# An antibody against the helix-and-strand surface of a bacterial phosphoesterase

The surface in question, on a bacterial phosphoesterase, spans two helical stretches and the strands and loops beside them. It mixes acidic side chains with hydrophobic ones and a few positive charges. The binder is an antibody Fv, numbered sequentially along each chain.

Target sequence: MAETKRIIRIGLVSDTHVPVSLPSLPDPLLDGLAGVDLILHAGDLVSLGVLKQLEEIAPTRAVFGNMDPPEVKQKLNRQEMIEIAGRRIGLKHGDQRHDLQRRYISLDYDAPEFELFYQAMATQLPNAKIIVFGHFHRPLVKEWEGITFVNPGAVAPSHGRSTFAVLELGDRVDVRIVEIDL

Starting heavy and light chains: VH: QVQLVQSGAEVRKPGASVTVSCKTSGYTFTYGAIVWVRQAPGQGLEWMGVILTLINRTYFAQKFKGRVTLTRDTSTSTVFMELSSLRSDDTAIYYCARGGDSGGGRGGRGALDFWGQGTLVTVSS VL: DIVMTQSPLSLPVTPGEAASISCRSSQSLVNVLGITLLDWYLQKPGQSPQLLIYLASNRYTGVPHRFSGSGSGTEFTLKISRVEAEDVGVYYCMQSFRTPTFGQGTKVEIK

Predicted complex (target, then binder):
């Protein structure tokens, strides 16, 4: 007798900046999210309409980012801890104190000083095994100290790129970055 | 005070079209979703479709795809529902309703917390 | 489409009695976050519908405490602990897990 293994698929989206940088969510993003079980938005929406549209695809959880207006910040939390299939997922935009933020914004993800960022995020999201963040507009999938860090990149084009990610939870944690052709 | 005020009753012949308006007030129009629900005489409620008013996106029950058009005018905080190719079984009261803003809701499709007064559309020869 | 089946379709009551209305869905209404996407509405005679219960068990603002919702998965119940004359009308469940659909309605009336 064989049981069907269920893989939970989670769309990871960040830095959409609608309608400020993009007039609307692009169709390739919406097509790429079709069929996911959950969507996580790591902040800088910047309108609540983004959430309503993503909710039409799948249940959506979001945090606010540094560029979000007051009406978004009033409705969302700065961070979320979400448990799915026995795994704790921390969701936070990734903007830090002003002095630390200036330091990190220009560093490569592999720079030794960027280790302070990973440590700060892990401290802010205790017991998370997966941390999803945004802010830097650069995609990342990195294992650090037993934690999977994911930045899906920005949907709003940055340096000629537009990306999101798909997180798959089965026997393993798998993440892939998806390029959006705008 | 959230309020949804609909246009008045309409009479049409089969094959015509009808437009019902839904003017909103008392909340930020672009933060809401507007759902349309109808009720034939002596019958239950039937969910028709939704418009997301900020981004002008619509979703419809399969039965109404191709016959229903939802539009909005943000300057007047008004949504318009047009039903085309009318049949006698389209005779119903048509309601607009605001989709509640819940983190677990489906894009404003549910938790319909404020309703218009209803608009009777009669389709007869 | 998800089919919503209400029982009973007609419910005559004496004021002061408890009342119970069942709603069954053709598939689970629970999403991956454990949220149940089921609402209850009351349509009083000659009026627009009004929201009573959202997400299976949450009373909407201003709804009397005699109304309670329960259930998860595919089976749901609306209870009225002591029916009052103003509770007369048709009660509908609605799912929003997929394209929304209503149950057939349960008419509550004074016998």
């Amino acid at each position: 007798m064989a049981e069907t293994k269920r893989i939970i698929r989670i769309g990871l989206v960040s830095d959409t900046h609608v309608p400020v940088s993009l007039p609307s969510l692009p169709d390739p993003l919406l097509d790429g999210l079709a069929g996911v079980d959950l969507i996580l938005h790591a902040g800088d929406l910047v309108s609540l309409g983004v959430l309503k549209q993503l909710e039409e695809i799948a249940p959506t959880r979001a945090v606010f980012g540094n560029m979000d207006p007051p009406e978004v910040k009033q409705k969302l939390n700065r961070q979320e801890m979400i448990e799915i299939a026995g795994r704790r997922i921390g969701l936070k935009h990734g903007d830090q104190r002003h002095d630390l933020q200036r330091r990190y914004i220009s560093l490569d993800y592999d720079a030794p000083e960027f280790e302070l960022f990973y440590q700060a995020m892990a401290t802010q999201l205790p017991n998370a095994k997966i941390i999803v963040f945004g802010h830097f507009h650069r995609p990342l999938v990195k294992e650090w100290e037993g934690i999977t860090f994911v930045n899906p990149g920005a949907v709003a084009p940055s340096h000629g790129r537009s990306t999101f990610a798909v997180l798959e939870l089965g026997d393993r944690v798998d993440v892939r970055i998806v390029e959006i052709d705008l | 005070q959230v309020q949804l005020v609909q246009s008045g009753a309409e009479v049409r012949k089969p094959g015509a079209s009808v437009t019902v308006s839904c003017k909103t007030s008392g909340y930020t129009f672009t933060y809401g979703a507007i759902v349309w629900v109808r009720q034939a005489p002596g019958q239950g409620l039937e969910w028709m479709g939704v418009i997301l008013t900020l981004i002008n996106r619509t979703y419809f029950a399969q039965k109404f795809k191709g016959r229903v058009t939802l539009t909005r005018d943000t300057s007047t905080s008004t949504v318009f529902m047009e039903l085309s190719s009318l049949r006698s079984d389209d005779t119903a009261i048509y309601y607009c309703a605001r989709g509640g803003d819940s983190g677990g809701g489906r894009g404003g499709r549910g938790a319909l917390d404020f309703w218009g007064q209803g608009t009777l559309v009669t389709v007869s020869s | 489409d998800i089919v919503m089946t209400q029982s009973p379709l007609s419910l005559p009551v004496t004021p002061g009695e408890a009342a119970s209305i069942s709603c069954r869905s053709s598939q689970s209404l629970v999403n991956v976050l454990g949220i149940t996407l089921l609402d209850w509405y009351l349509q009083k005679p000659g009026q627009s519908p009004q929201l009573l219960i959202y997400l299976a068990s949450n009373r909407y603002t201003g709804v009397p405490h005699r109304f309670s919702g329960s259930g998860s998965g595919t089976e749901f119940t609306l209870k009225i602990s002591r029916v009052e004359a103003e509770d007369v009308g048709v009660y509908y469940c609605m799912q929003s897990f997929r394209t929304p659909t209503f149950g057939q309605g349960t008419k509550v009336e004074i016998k």

Every structure and binding verdict here comes from computation, not measurement. Each mutant is built on the working design, the best so far, and compared with it. The starting design has no reliably modelled position on the target.

## The heavy-chain and light-chain loops

How do heavy-chain I55L, R57Y and G107R change binding?

Result: They erode predicted binding. These swaps reshape a hydrophobic side chain and move a positive charge from CDR-H2 to CDR-H3. Neither version docks convincingly, so contacts cannot explain the loss.

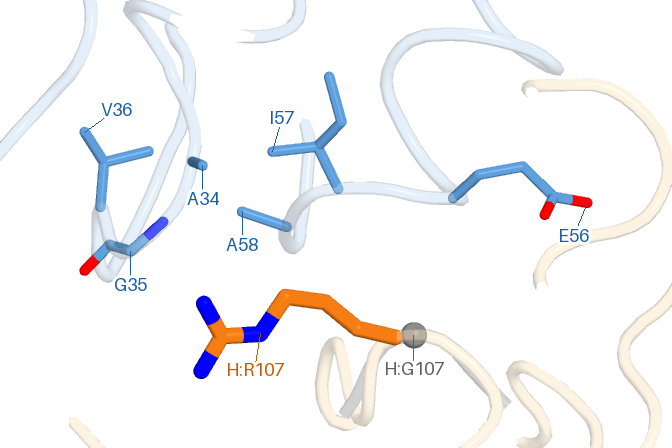
Heavy-chain G107R near target E56, I57 and A58, with the old side chain gray, the new one orange and target residues blue. Each close-up shows one of several predicted models, with close polar atoms joined by dashes; some don't hold up in repeat predictions, and the text doesn't count them.

Is the heavy-chain S102T and R106P mutant a gain or a loss?

Result: A loss, by prediction. CDR-H3 gives up a charge and takes on a rigid proline, and its placement remains uncertain.

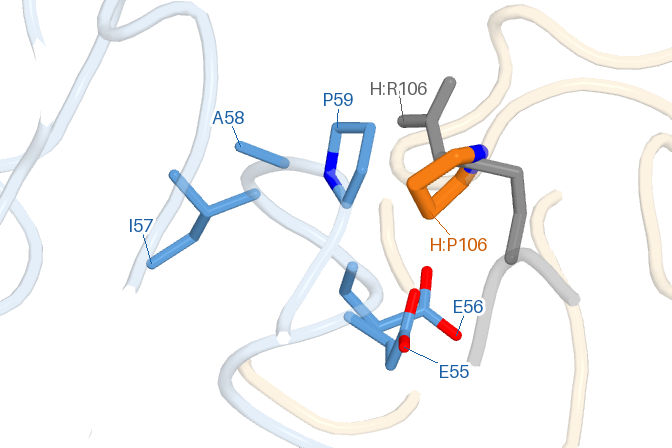
Heavy-chain R106P near target E55 through P59.

Are heavy-chain Y31N and I55R, with light-chain L33I, expected to increase affinity?

Result: No, a decrease is expected. An aromatic ring and a hydrophobic side chain give way to polar groups, with no dependable contacts to interpret.

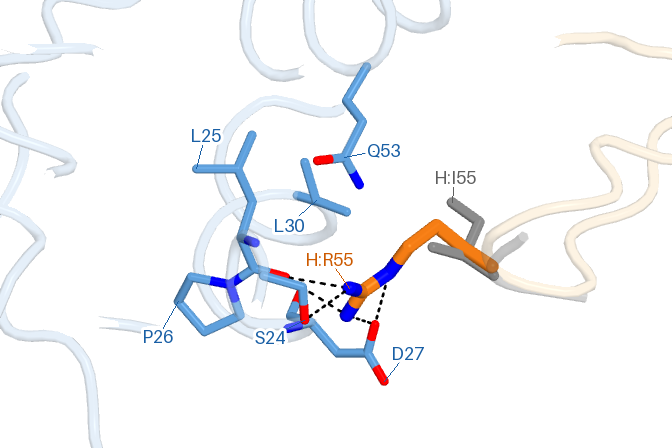
Heavy-chain I55R near target D27, L30 and Q53.

Does combining heavy-chain Y31W with light-chain L33W and I35D tighten binding?

Result: No, modelled binding is weaker. Two bulky rings and an acid still leave the antibody without a settled position.

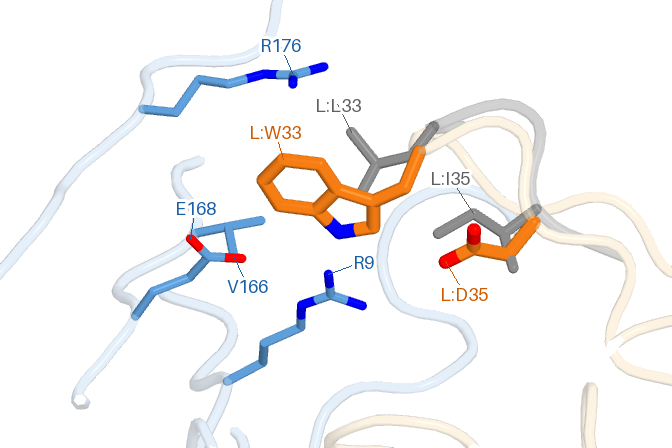
Light-chain L33W and I35D near target R9, V166, E168 and R176.

Is the heavy-chain L54P and G107S mutant a downgrade?

Result: Yes, a predicted downgrade. Both swaps restrict the backbone, and no trustworthy complex emerges. The starting sequence remains the working design.

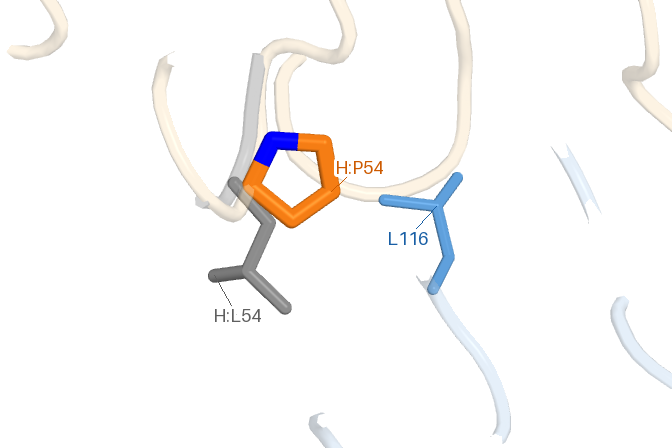
Heavy-chain L54P near target L116.

## CDR-H2 and its neighbours

What do heavy-chain L52H, L54G and T58S do to binding?

Result: They greatly strengthen predicted binding, and all three enter the working design. The antibody now docks with confidence. Heavy-chain H52 rests against target E56, and the backbone of G54 hydrogen-bonds to the same glutamate, while S58 makes no lasting contact. Glycine may let the loop approach closely enough to offer its backbone, though no swap is tested alone.

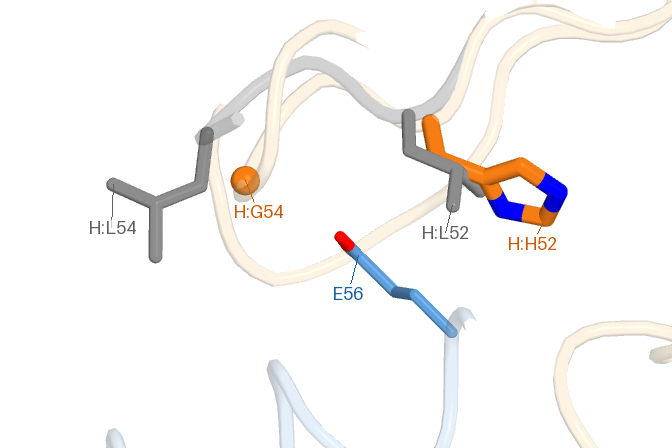
Heavy-chain L52H and L54G beside target E56.

How do heavy-chain Y31W and R57L change binding?

Result: They sharply erode predicted binding. In the working design, heavy-chain Y31 lies against target G49 and K52, and R57 forms salt bridges with target D27 and D31. The mutant has no reliable docking position. Leucine cannot pair with those acids, and tryptophan may fit the tyrosine's place poorly.

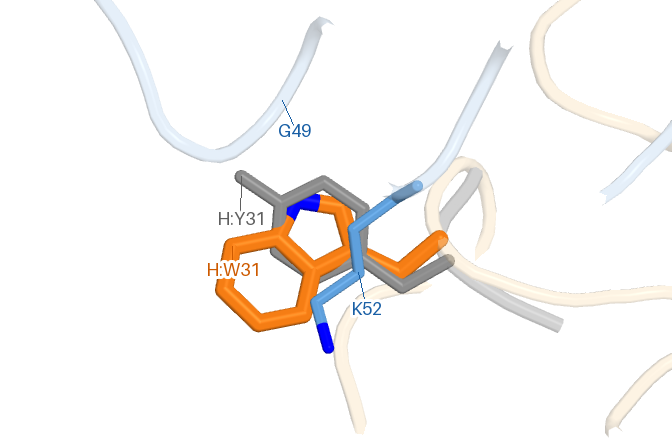
Heavy-chain Y31W near target G49 and K52, overlaid on the earlier design's pose.

Is the heavy-chain I55L, R57G and G103K mutant a gain or a loss?

Result: A large predicted loss. Before the swaps, heavy-chain I55 nestles against target L30, Q53 and E56, hydrogen-bonding to E56 through its backbone, while G103 only grazes target E55. Afterwards the docking is uncertain. Losing the R57 salt bridges is a plausible cause shared with the previous mutant, although the other swaps may contribute.

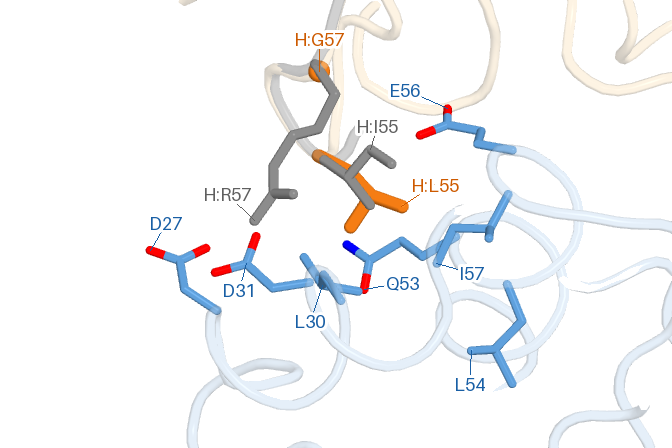
Heavy-chain I55L and R57G near target D27, L30, D31 and E56, overlaid on the earlier design's pose.

## CDR-H3 and CDR-H1

Are heavy-chain G99A and G100N expected to increase affinity?

Result: Yes, an increase is expected, and both are kept. Neither position holds a steady contact before or after. Elsewhere, the heavy-chain G105 backbone gains a hydrogen bond to target E55, and R57 adds packing against target L30. Less favourably, heavy-chain D101 sits near the like charge of E55, and Y31 loses target G49. Replacing two glycines may steady this flexible loop.

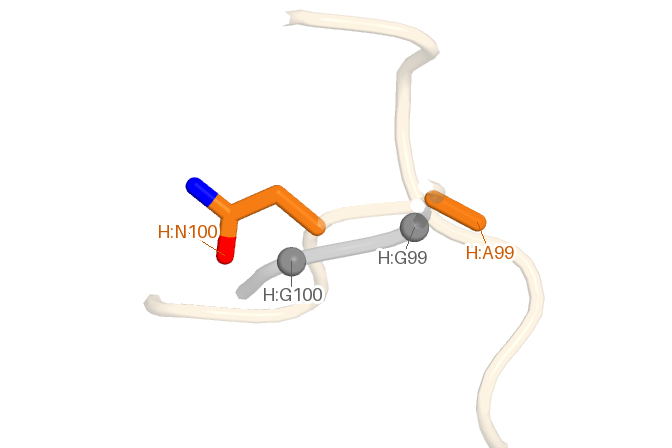
Heavy-chain G99A and G100N, with no target residue close enough to draw.

Do heavy-chain F29S and T30D make the antibody bind more tightly?

Result: Yes, modelled binding is tighter, and both join the working design. Position 29 has no lasting contact either way, and position 30 gives up a faint touch on target E56. Their neighbours gain, however: heavy-chain Y31 recovers target G49 and adds Q53, while the G32 backbone hydrogen-bonds to E56. The swaps probably help by reseating CDR-H1.

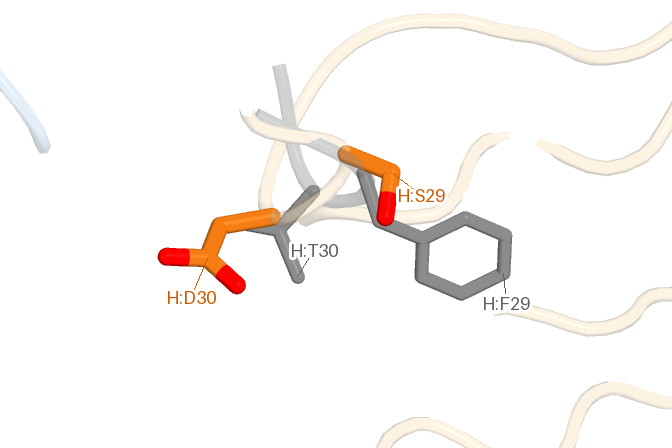
Heavy-chain F29S and T30D, with no target residue in drawing range.

## CDR-L1 and the heavy-chain loops

Is heavy-chain G108K with light-chain V32L a downgrade?

Result: Yes, a steep predicted downgrade. Heavy-chain G108 makes a backbone-to-backbone hydrogen bond with target E55, whereas lysine merely brushes E55, E56 and I57. Heavy-chain D101 and G105 also lose their E55 contacts, suggesting a displaced loop. Light-chain V32 fits against target I8, D37, L38 and I84, and the longer leucine loses L38. Either swap could be responsible.

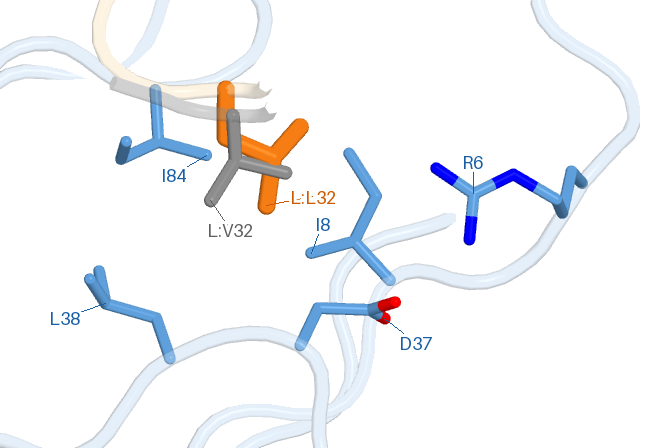
Light-chain V32L among target I8, D37, L38 and I84.

What do heavy-chain Y31D and light-chain L33R do to binding?

Result: They weaken predicted binding greatly. Heavy-chain Y31 covers target G49, K52 and Q53, and light-chain L33 leans on target L38 and R61. With charges in both places, confident docking disappears. Aspartate lacks the ring's broad surface, and arginine may be repelled by R61.

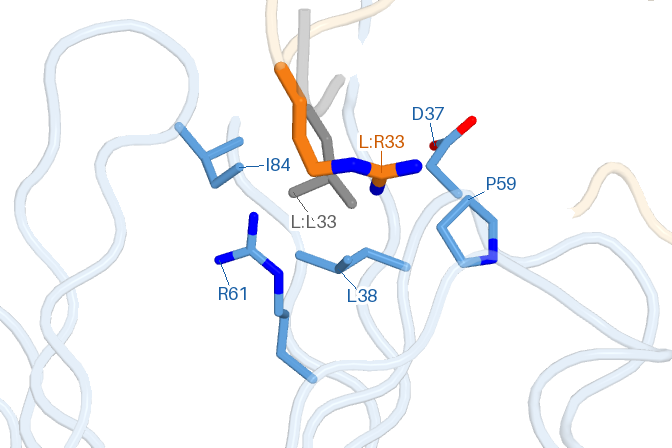
Light-chain L33R near target D37, L38 and R61, overlaid on the earlier design's pose.

How do heavy-chain H52L and G54K change binding?

Result: They severely erode predicted binding. Both new side chains touch target E56, but the G54 backbone hydrogen bonds to target Q53 and E56 vanish. Heavy-chain I55 gains target I57, while Y31 loses all three of its partners. Lysine forms no salt bridge to compensate. Room for the backbone seems to matter more here than opposite charge, though the loss of histidine may also count.

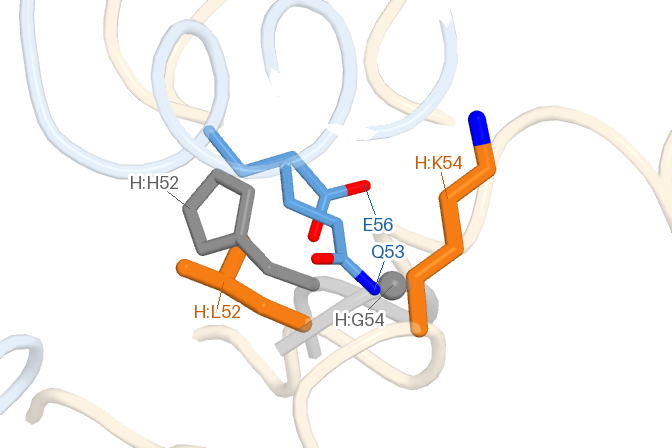
Heavy-chain H52L and G54K beside target Q53 and E56.

Is the heavy-chain D101R and G107N mutant a gain or a loss?

Result: A large loss, by prediction. Arginine removes the like-charge pairing with target E55 but hardly reaches that residue, which D101 packs against. The backbone hydrogen bonds from heavy-chain positions 105 through 108 to E55 all disappear. Instead, N107 and G108 bond to the target I57 backbone, and R106 forms a salt bridge with target D37. The loop appears to slide into a poorer arrangement despite these new contacts.

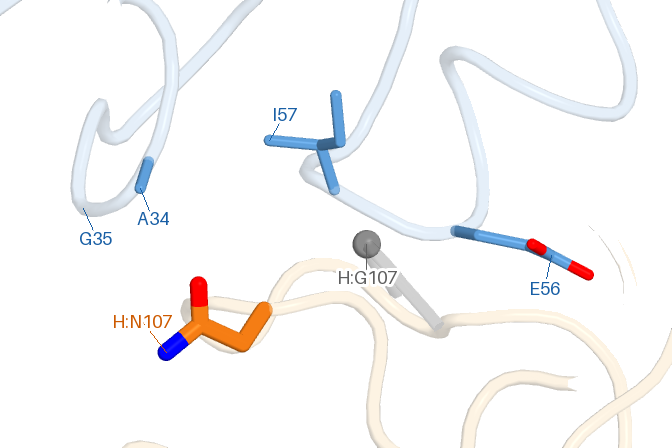
Heavy-chain G107N near target A34, G35, E56 and I57.

## The whole interface

The best design is the F29S and T30D mutant, which also carries L52H, L54G, T58S, G99A and G100N, all in the heavy chain. Its predicted binding is far better than the start's, and its interface is confidently modelled.

Final sequences: VH: QVQLVQSGAEVRKPGASVTVSCKTSGYTSDYGAIVWVRQAPGQGLEWMGVIHTGINRSYFAQKFKGRVTLTRDTSTSTVFMELSSLRSDDTAIYYCARANDSGGGRGGRGALDFWGQGTLVTVSS VL: DIVMTQSPLSLPVTPGEAASISCRSSQSLVNVLGITLLDWYLQKPGQSPQLLIYLASNRYTGVPHRFSGSGSGTEFTLKISRVEAEDVGVYYCMQSFRTPTFGQGTKVEIK

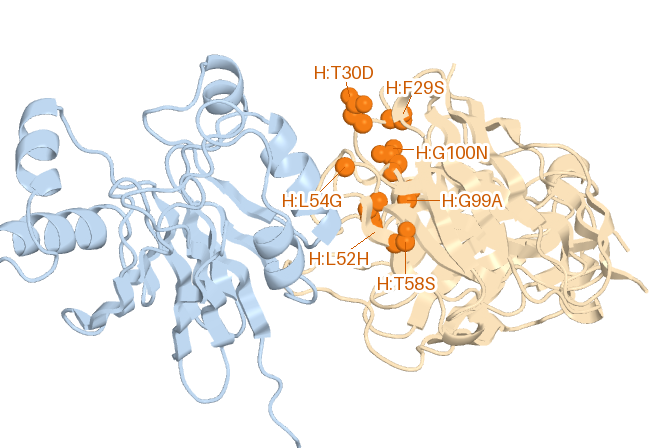
The final complex, with the target pale blue, the binder pale orange and side chains that differ from the start as orange spheres.

The predictions favor meeting this target's two central glutamates with backbone hydrogen bonds: heavy-chain G32, G54 and I55 to E56, and heavy-chain G105 through G108 to E55. Glycine appears well suited to positions 54, 107 and 108, with histidine at 52 resting on E56.

Around that core, they favor heavy-chain arginine at 57 for target D27 and D31, tyrosine at 31 over G49, K52 and Q53, and isoleucine at 55 against L30. Modest hydrophobic side chains, light-chain V32 and L33, suit the patch around target L38.

Because the swaps come in groups, these preferences are inferences. They argue against crowding the contact glycines, putting charges in place of the packing residues, or adding positive charge simply because the target surface is acidic.